The surface covered by this antibody Fv lies on a lipoprotein SmpA/OmlA domain-containing protein from Methylococcales. It comprises a serine-containing strand that runs into a loop of mixed nonpolar and polar residues, and a neighbouring leucine- and proline-rich loop preceded by an aspartate. All structures and effects on binding described here are computed rather than measured.

Target sequence: MLGLSGCSGGEADIGDLKSSIGMSKEEVEARFGKPQSSILEASIDHPGGYWVYKVKSGASCKLRFDLPPRVIGADC

Starting Fv: VH: QVQLQQSGAELAKPGASVNLSCKASGYTFTNSFMHWVKQRPGQGLEWIGYIFPRKDYASYNQQFKDKATLTADKSSSTAYMQLSRLTYEDSSVYYCARILFNYDDDDDDETVWGTGTTVTVSS VL: DVLMTQIPLSLPVSLGDQASISCRSSQNLQDSDDPTFLEWYLQKPGQSPKLLIYKASNRASGVPDRFSGSGSGTDFTLKISRVEAEDLGVYYCFQLLKRPLTFGSGTKLEIK

Co-folded model of the target and the binder:
């Protein structure tokens, strides 16, 4: 198992979140901690819903999930 | 015109299973979520779950996870719900519905419900 | 689960009256910059539900302009400016922000 250094409970930067493409929800939570909001609304652009993270700049980033849930984009 | 045609009424005994169908037309079946909703006689609406046919992926209300199984056949644009181990509490009208989360204009953006299928569980 | 509370449960009116139906959610239905995930449905007797309002305030196609939705956050209102006989039935609010998706208990609009 890789010894990953997770950013738990804190604010991530935009570059960190954009590097999450392909991660599962479990992997994202392990690396970045719990999201500020977890929205399970399904649409064509995020059929697996999305999570909101507040980044260091104070902006909110939306991590979009596919089905099965894997990150397909980060919109800030 | 978006239409959802549901299968006919079902009469079943306790312990049996039934399969309900919902044939879609007038939109791209694989681009929309198909929802299923229960309404007991004289009562309100309960969300059962949805299926996303492009990915053959279903998501369920926890209360129905051991009761309902959602599938889809992309070639016939038909969604299915199997209800298993029927009890008298399963007697209801069951609706399929195209419910939109995002109203973009690529398809006919129209939320539409089927006419419902009555399931009656009786000895 | 997001609890959707409707008031009143029964609303007797005369034709031509204004009607007002309230819906309150147990959680905020507006997430960051996204639209409000709140809908209104009418179920006429013997029929399936029909969408009236989406995103809290947008009328669905073919819905008369006497119907209007308003509100944000947790408090929402559906108004009918002049009730007609075809408006009778049960009105439901519906949230589609969080699973399980949930309906309000319903408001029966009926002629007194």
């Amino acid at each position: 198992m890789l010894g990953l250094s997770g950013c738990s409970g804190g604010e991530a930067d935009i570059g960190d979140l954009k590097s999450s493409i392909g991660m599962s929800k479990e992997e994202v939570e392990a690396r970045f901690g719990k999201p500020q909001s977890s929205i399970l609304e399904a649409s064509i652009d995020h059929p697996g819903g999305y999570w909101v993270y507040k980044v260091k700049s104070g902006a909110s980033c939306k991590l979009r999930f596919d089905l099965p849930p894997r990150v397909i984009g980060a919109d800030c | 015109q978006v239409q959802l045609q549901q299968s006919g009424a079902e009469l079943a005994k306790p312990g049996a299973s039934v399969n309900l169908s919902c044939k879609a037309s007038g939109y791209t079946f694989t681009n929309s979520f198909m929802h299923w909703v229960k309404q007991r006689p004289g009562q309100g609406l309960e969300w059962i779950g949805y299926i996303f046919p492009r990915k053959d992926y279903a998501s369920y209300n926890q209360q129905f996870k051991d009761k309902a199984t959602l599938t889809a056949d992309k070639s016939s644009s038909t969604a299915y719900m199997q209800l298993s181990r029927l009890t008298y509490e399963d007697s209801s009208v069951y609706y399929c519905a195209r419910i939109l989360f995002n109203y973009d204009d690529d398809d006919d953006d129209e939320t539409v419900w089927g006419t419902g299928t009555t399931v009656t569980v009786s000895s | 689960d997001v609890l959707m509370t409707q008031i009143p449960l029964s609303l007797p009116v005369s034709l031509g009256d204004q009607a007002s139906i309230s819906c309150r959610s147990s959680q905020n239905l507006q997430d960051s910059d996204d639209p409000t995930f709140l809908e209104w449905y009418l179920q006429k007797p013997g029929q399936s539900p029909k969408l009236l309002i989406y995103k809290a305030s947008n009328r669905a196609s073919g819905v008369p302009d006497r119907f209007s939705g308003s509100g944000s956050g947790t408090d929402f209102t559906l108004k009918i400016s002049r009730v007609e006989a075809e408006d009778l039935g049960v009105y439901y609010c519906f949230q589609l922000l969080k699973r399980p998706l949930t309906f309000g208990s319903g408001t029966k609009l009926e002629i007194k």

Binder residues are marked HC (heavy chain) or LC (light chain) and numbered sequentially along each chain; unmarked residues belong to the target. Initially, the HC covers E41, A42, P47 and D66 to P69, while the LC meets S37, I39, L40, Y50 and K62.

HC K55F+N102K is predicted to diminish binding relative to the starting design. Originally, HC K55 in CDR-H2 forms a salt bridge with D66 and rests against L67, while HC N102 grazes S43. Phenylalanine cannot preserve the charge pair, a plausible cost, although the variant cannot be placed reliably.

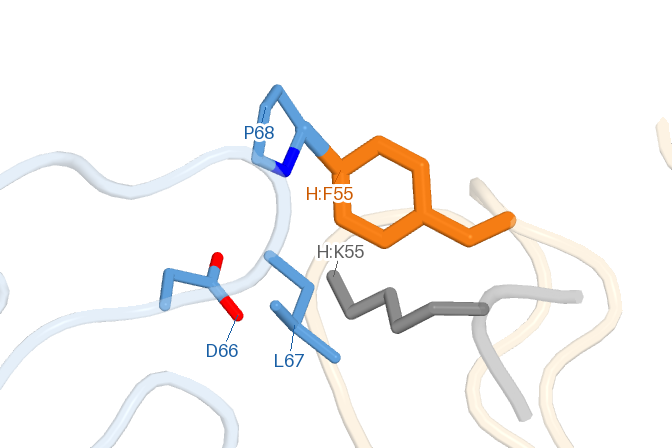
HC K55F is shown near D66, L67 and P68, with the old side chain gray, the new one orange and target residues blue. Throughout, dashed lines are the polar contacts of just the one model drawn; some don't hold up in repeat predictions, and the text doesn't count them.

HC S32L+Y57I ranks lower than the starting design. HC S32 has no lasting target contact, whereas HC Y57 lies across L67, P68 and P69. Aromatic rings stack well against prolines, so isoleucine may fit less well, though the new binding geometry is uncertain.

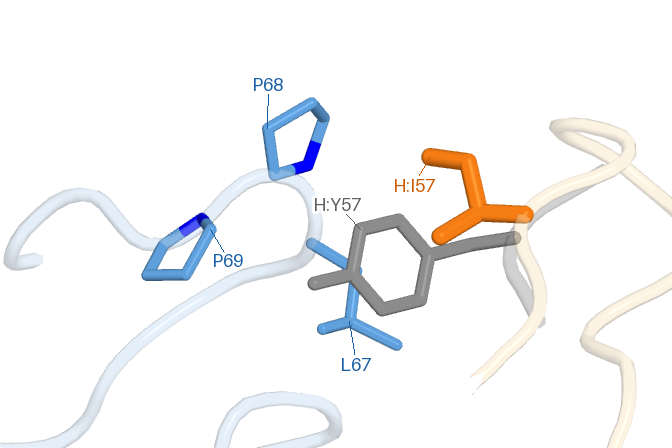
HC Y57I is overlaid on the earlier pose beside L67, P68 and P69.

HC F101W + LC D34Q is predicted to improve binding and becomes the current lead. In CDR-H3, the larger ring retains contact with E41 and A42 and also reaches L40. LC Q34 gives up a salt bridge to K62 but keeps the hydrogen bond to Y50 and packs against I39 and Y50, while LC L97 releases I39. Added packing from either mutation could explain the gain.

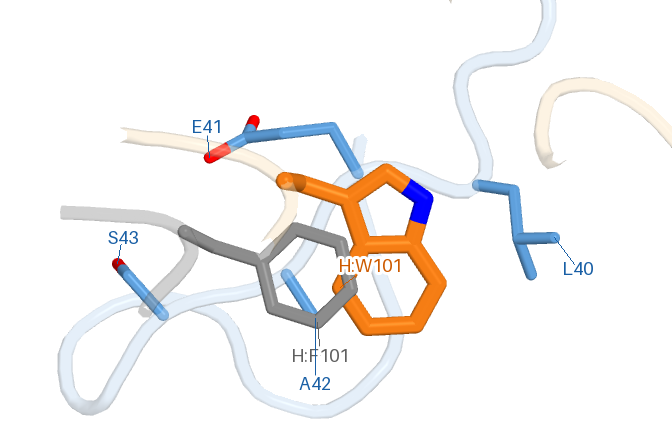
HC F101W is shown with L40, E41, A42 and S43.

HC W101F + LC L97Y is predicted to be tolerated, with no clear change, and is not retained. Phenylalanine here covers the same residues as tryptophan, and LC Y97 only brushes S38 and L40, much as leucine brushed L40. LC F37 gains contact with I39 as LC D31 loses its hydrogen bond to S37. Either aromatic residue may therefore serve at HC 101.

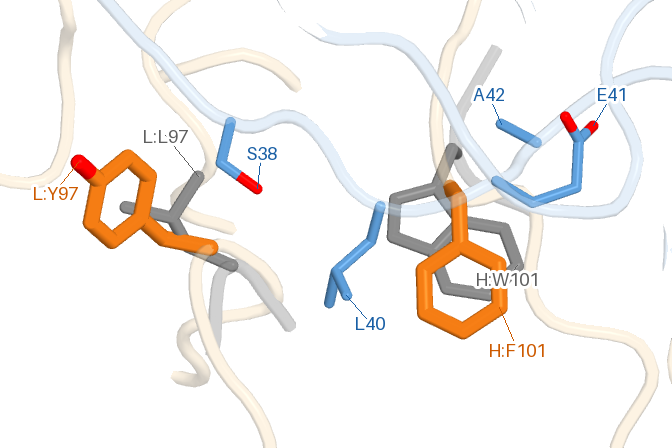
HC W101F + LC L97Y is shown with S38, L40, E41 and A42.

By the model, HC F52L+W101L is less likely to bind than the current lead. It removes the rings that cover P47 and L67 (HC F52) and L40 to A42 (HC W101). No dependable structure emerges, but leucine may be too small at one or both sites.

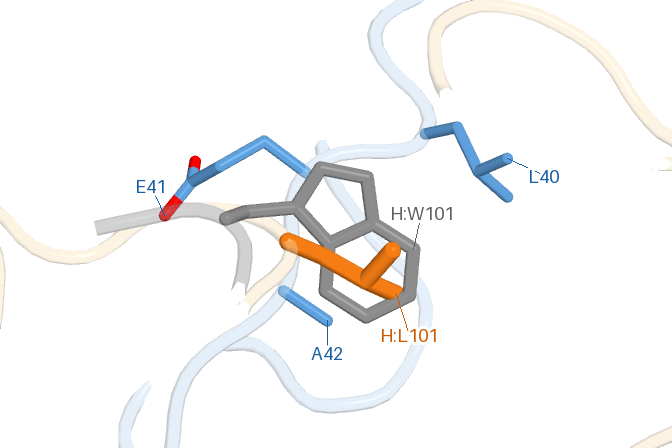
HC W101L is superimposed on the earlier pose near L40, E41 and A42.

HC N102K + LC R99W is predicted to boost binding greatly and becomes the current lead. Where arginine only skimmed L40, LC W99 in CDR-L3 packs against it, plausibly a better nonpolar match. HC K102 loses the asparagine's hydrogen bond to E41. The Fv also shifts: HC F52 gains A42, HC K55 gains P47 and LC Q34 hydrogen-bonds to the S38 backbone, while HC F33 leaves P47 and L67 and HC W101 leaves A42. Neither mutation can be credited alone.

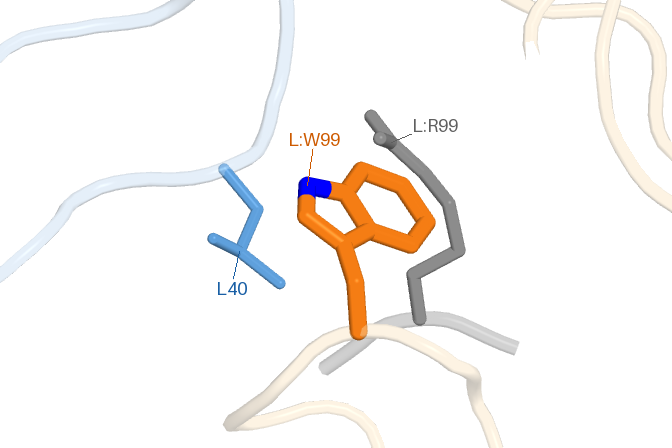
LC R99W is shown beside L40.

HC K55I+I99Y is predicted to be severely damaging. Isoleucine cannot reproduce the salt bridge from HC K55 to D66, and tyrosine adds bulk where HC I99 lightly touches E41. Lost charge pairing or crowding could be responsible, but the variant's placement is unresolved.

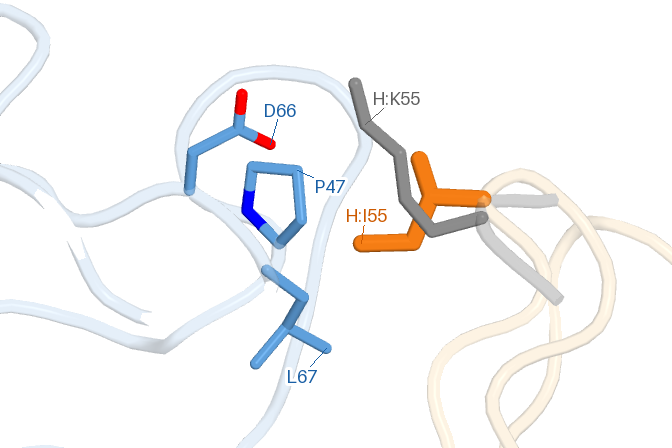
HC K55I is overlaid on the earlier pose with P47, D66 and L67.

HC Y103L + LC D31N ranks higher and is carried forward as the current lead. HC L103 settles against I39, which tyrosine scarcely reached, and LC N31 stays against S37 while adding a hydrogen bond to the S38 backbone. LC S32 gains Q36 and LC F37 gains I39, although LC Q34 loses its bond to S38 and HC K55 leaves L67. Closer enclosure of I39 and an amide able to donate to the backbone may both contribute.

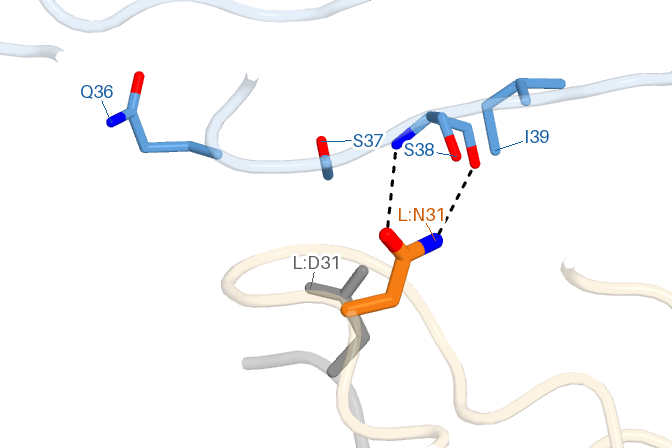
LC D31N is shown alongside Q36, S37, S38 and I39.

HC K55F + LC W99D ranks far below the current lead and yields no trustworthy geometry. It removes both the lysine paired with D66 and the ring covering L40, and either loss could account for the decline.

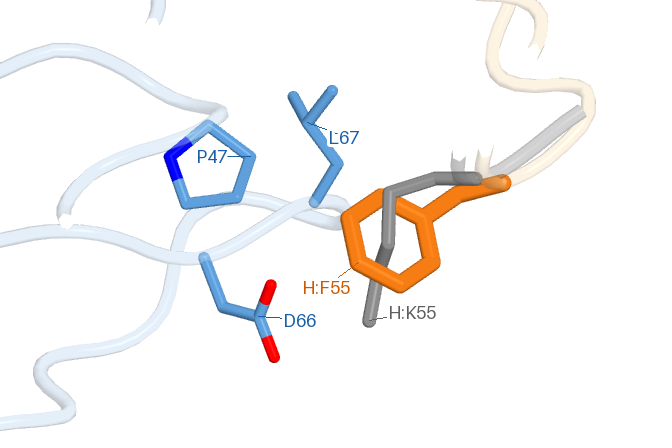
HC K55F is shown with P47, D66 and L67.

HC L100P+L103Y is predicted to impair binding sharply. HC Y103 lies against E41 instead of I39, and HC P100 loses the leucine's marginal contact with E41. Contacts from HC F33 to E41, LC N31 to S38 and LC F37 to I39 also disappear. Uncovering I39 may be costly, and proline may distort CDR-H3.

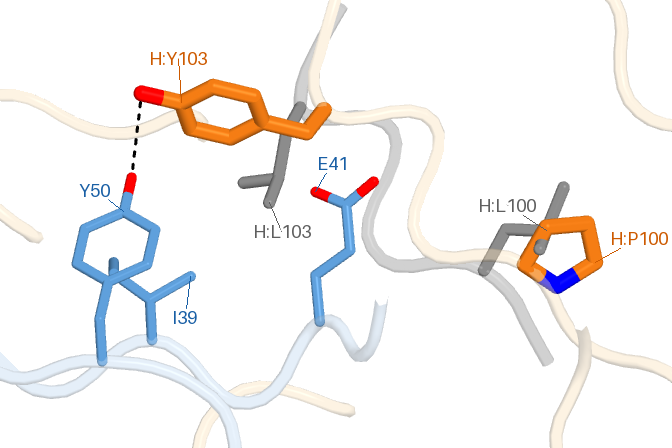
HC L100P+L103Y is shown with I39, E41 and Y50.

The model makes HC L103Y + LC W99D much less likely to bind. HC Y103 trades I39 for packing and a hydrogen bond at E41. LC D99 still meets L40, but a small carboxylate is probably a poor partner for leucine. The Fv shifts, and new HC contacts, including those to L67 and P69, come with losses such as HC R54 leaving I44.

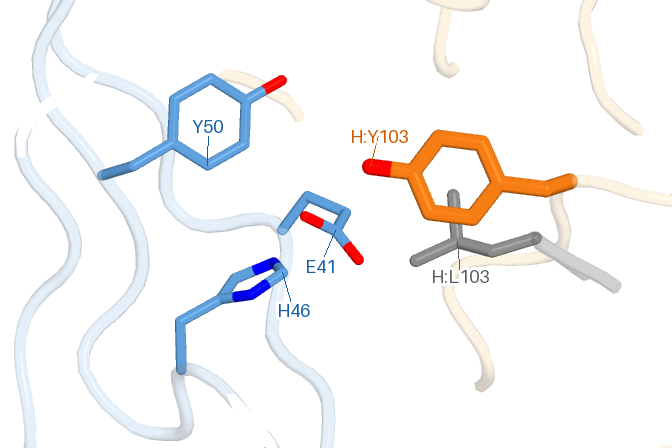
HC L103Y is shown near E41, H46 and Y50, with the old binder overlaid on the new pose.

HC L103Y+D104G is predicted to diminish binding. HC 103 loses I39 without finding another stable partner, and HC 104 has no persistent target contact before or after. Lost packing is one possible cause, and added loop flexibility from glycine is another.

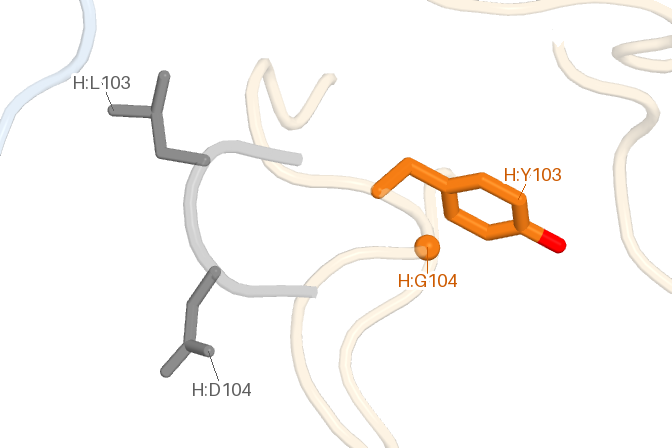
HC L103Y+D104G is shown with the old binder superimposed on the new pose.

For HC K55F+L103Y, the prediction is a large impairment of binding. The complex cannot be modelled with confidence, but the mutations replace the partners of D66 and I39, so both electrostatics and packing may suffer.

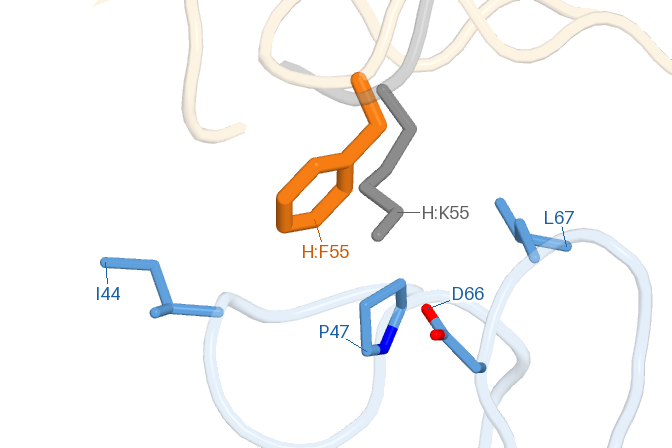
HC K55F is overlaid on the earlier pose with I44, P47, D66 and L67.

HC F52Y + LC F37W ranks lower than the current lead. HC Y52 keeps P47 and L67 but loses A42, and LC W37 only grazes I39, against which phenylalanine packed. Contacts from HC N31 to I44, LC N31 to S38 and LC S32 to Q36 also lapse, suggesting that extra bulk at one or both sites disturbs the fit.

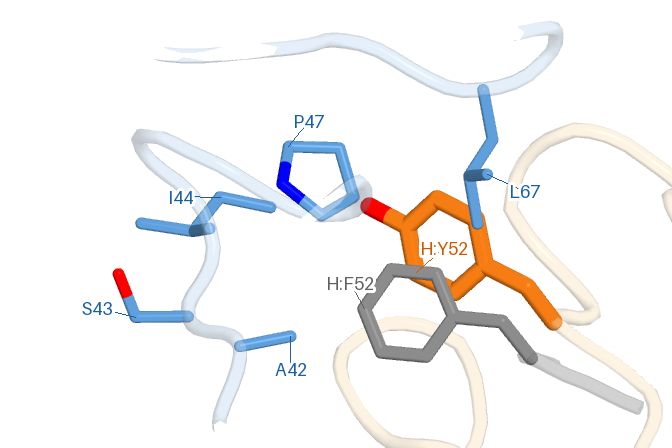
HC F52Y is shown among A42, S43, I44, P47 and L67.

HC F33Y + LC F37S is predicted to be damaging. HC Y33 retains E41 and A42 and adds hydrogen bonds to the backbone of L40 and P47. However, LC S37 no longer reaches I39, and LC Q34 leaves target S37. The lost packing may outweigh the new bonds, though the tyrosine's own effect is unknown.

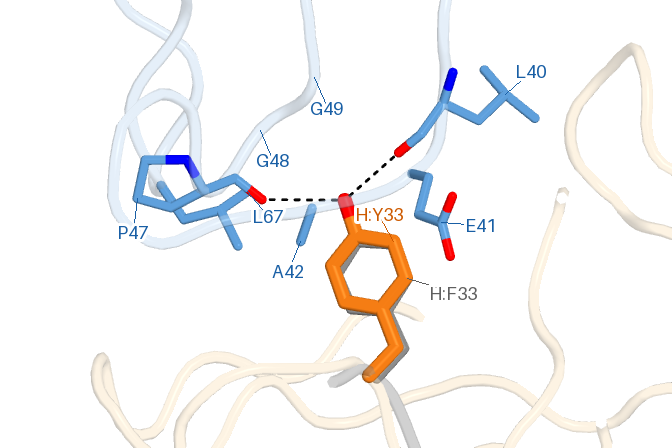
HC F33Y is shown with L40, E41, A42, P47 and L67.

The best design overall combines HC F101W+N102K+Y103L with LC D31N+D34Q+R99W. It ranks far higher than the starting Fv, and its interface is predicted with confidence.

Final Fv: VH: QVQLQQSGAELAKPGASVNLSCKASGYTFTNSFMHWVKQRPGQGLEWIGYIFPRKDYASYNQQFKDKATLTADKSSSTAYMQLSRLTYEDSSVYYCARILWKLDDDDDDETVWGTGTTVTVSS VL: DVLMTQIPLSLPVSLGDQASISCRSSQNLQNSDQPTFLEWYLQKPGQSPKLLIYKASNRASGVPDRFSGSGSGTDFTLKISRVEAEDLGVYYCFQLLKWPLTFGSGTKLEIK

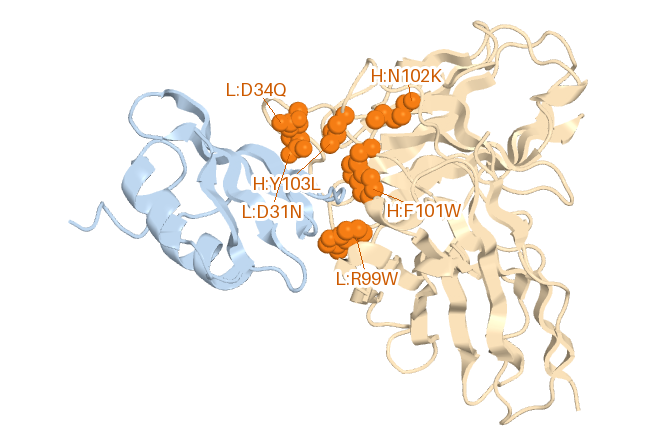
The final complex is shown with the target pale blue, the binder pale orange and the mutated side chains as orange spheres.

On this target, the predictions favor close nonpolar coverage of I39 and L40: leucine at HC 103 and phenylalanine at LC 37 around I39, tryptophan at LC 99 on L40, and an aromatic residue at HC 101 over L40 and E41. Along the adjoining strand, they favor neutral amides at LC 31 and LC 34. The rest of the interface relies on rings at HC 33, HC 52 and HC 57, which together cover A42, P47, L67 and P68, and on a positive charge at HC 55 opposite D66.

Because the mutations come in pairs, these individual preferences remain inferences. With that limit, the predictions argue against a nonpolar residue at HC 55, aspartate at LC 99, tyrosine at HC 103, aliphatic replacements for the CDR-H2 rings, and either enlarging or shrinking LC F37. Extra hydrogen bonds do not appear to compensate for leaving I39 less well covered.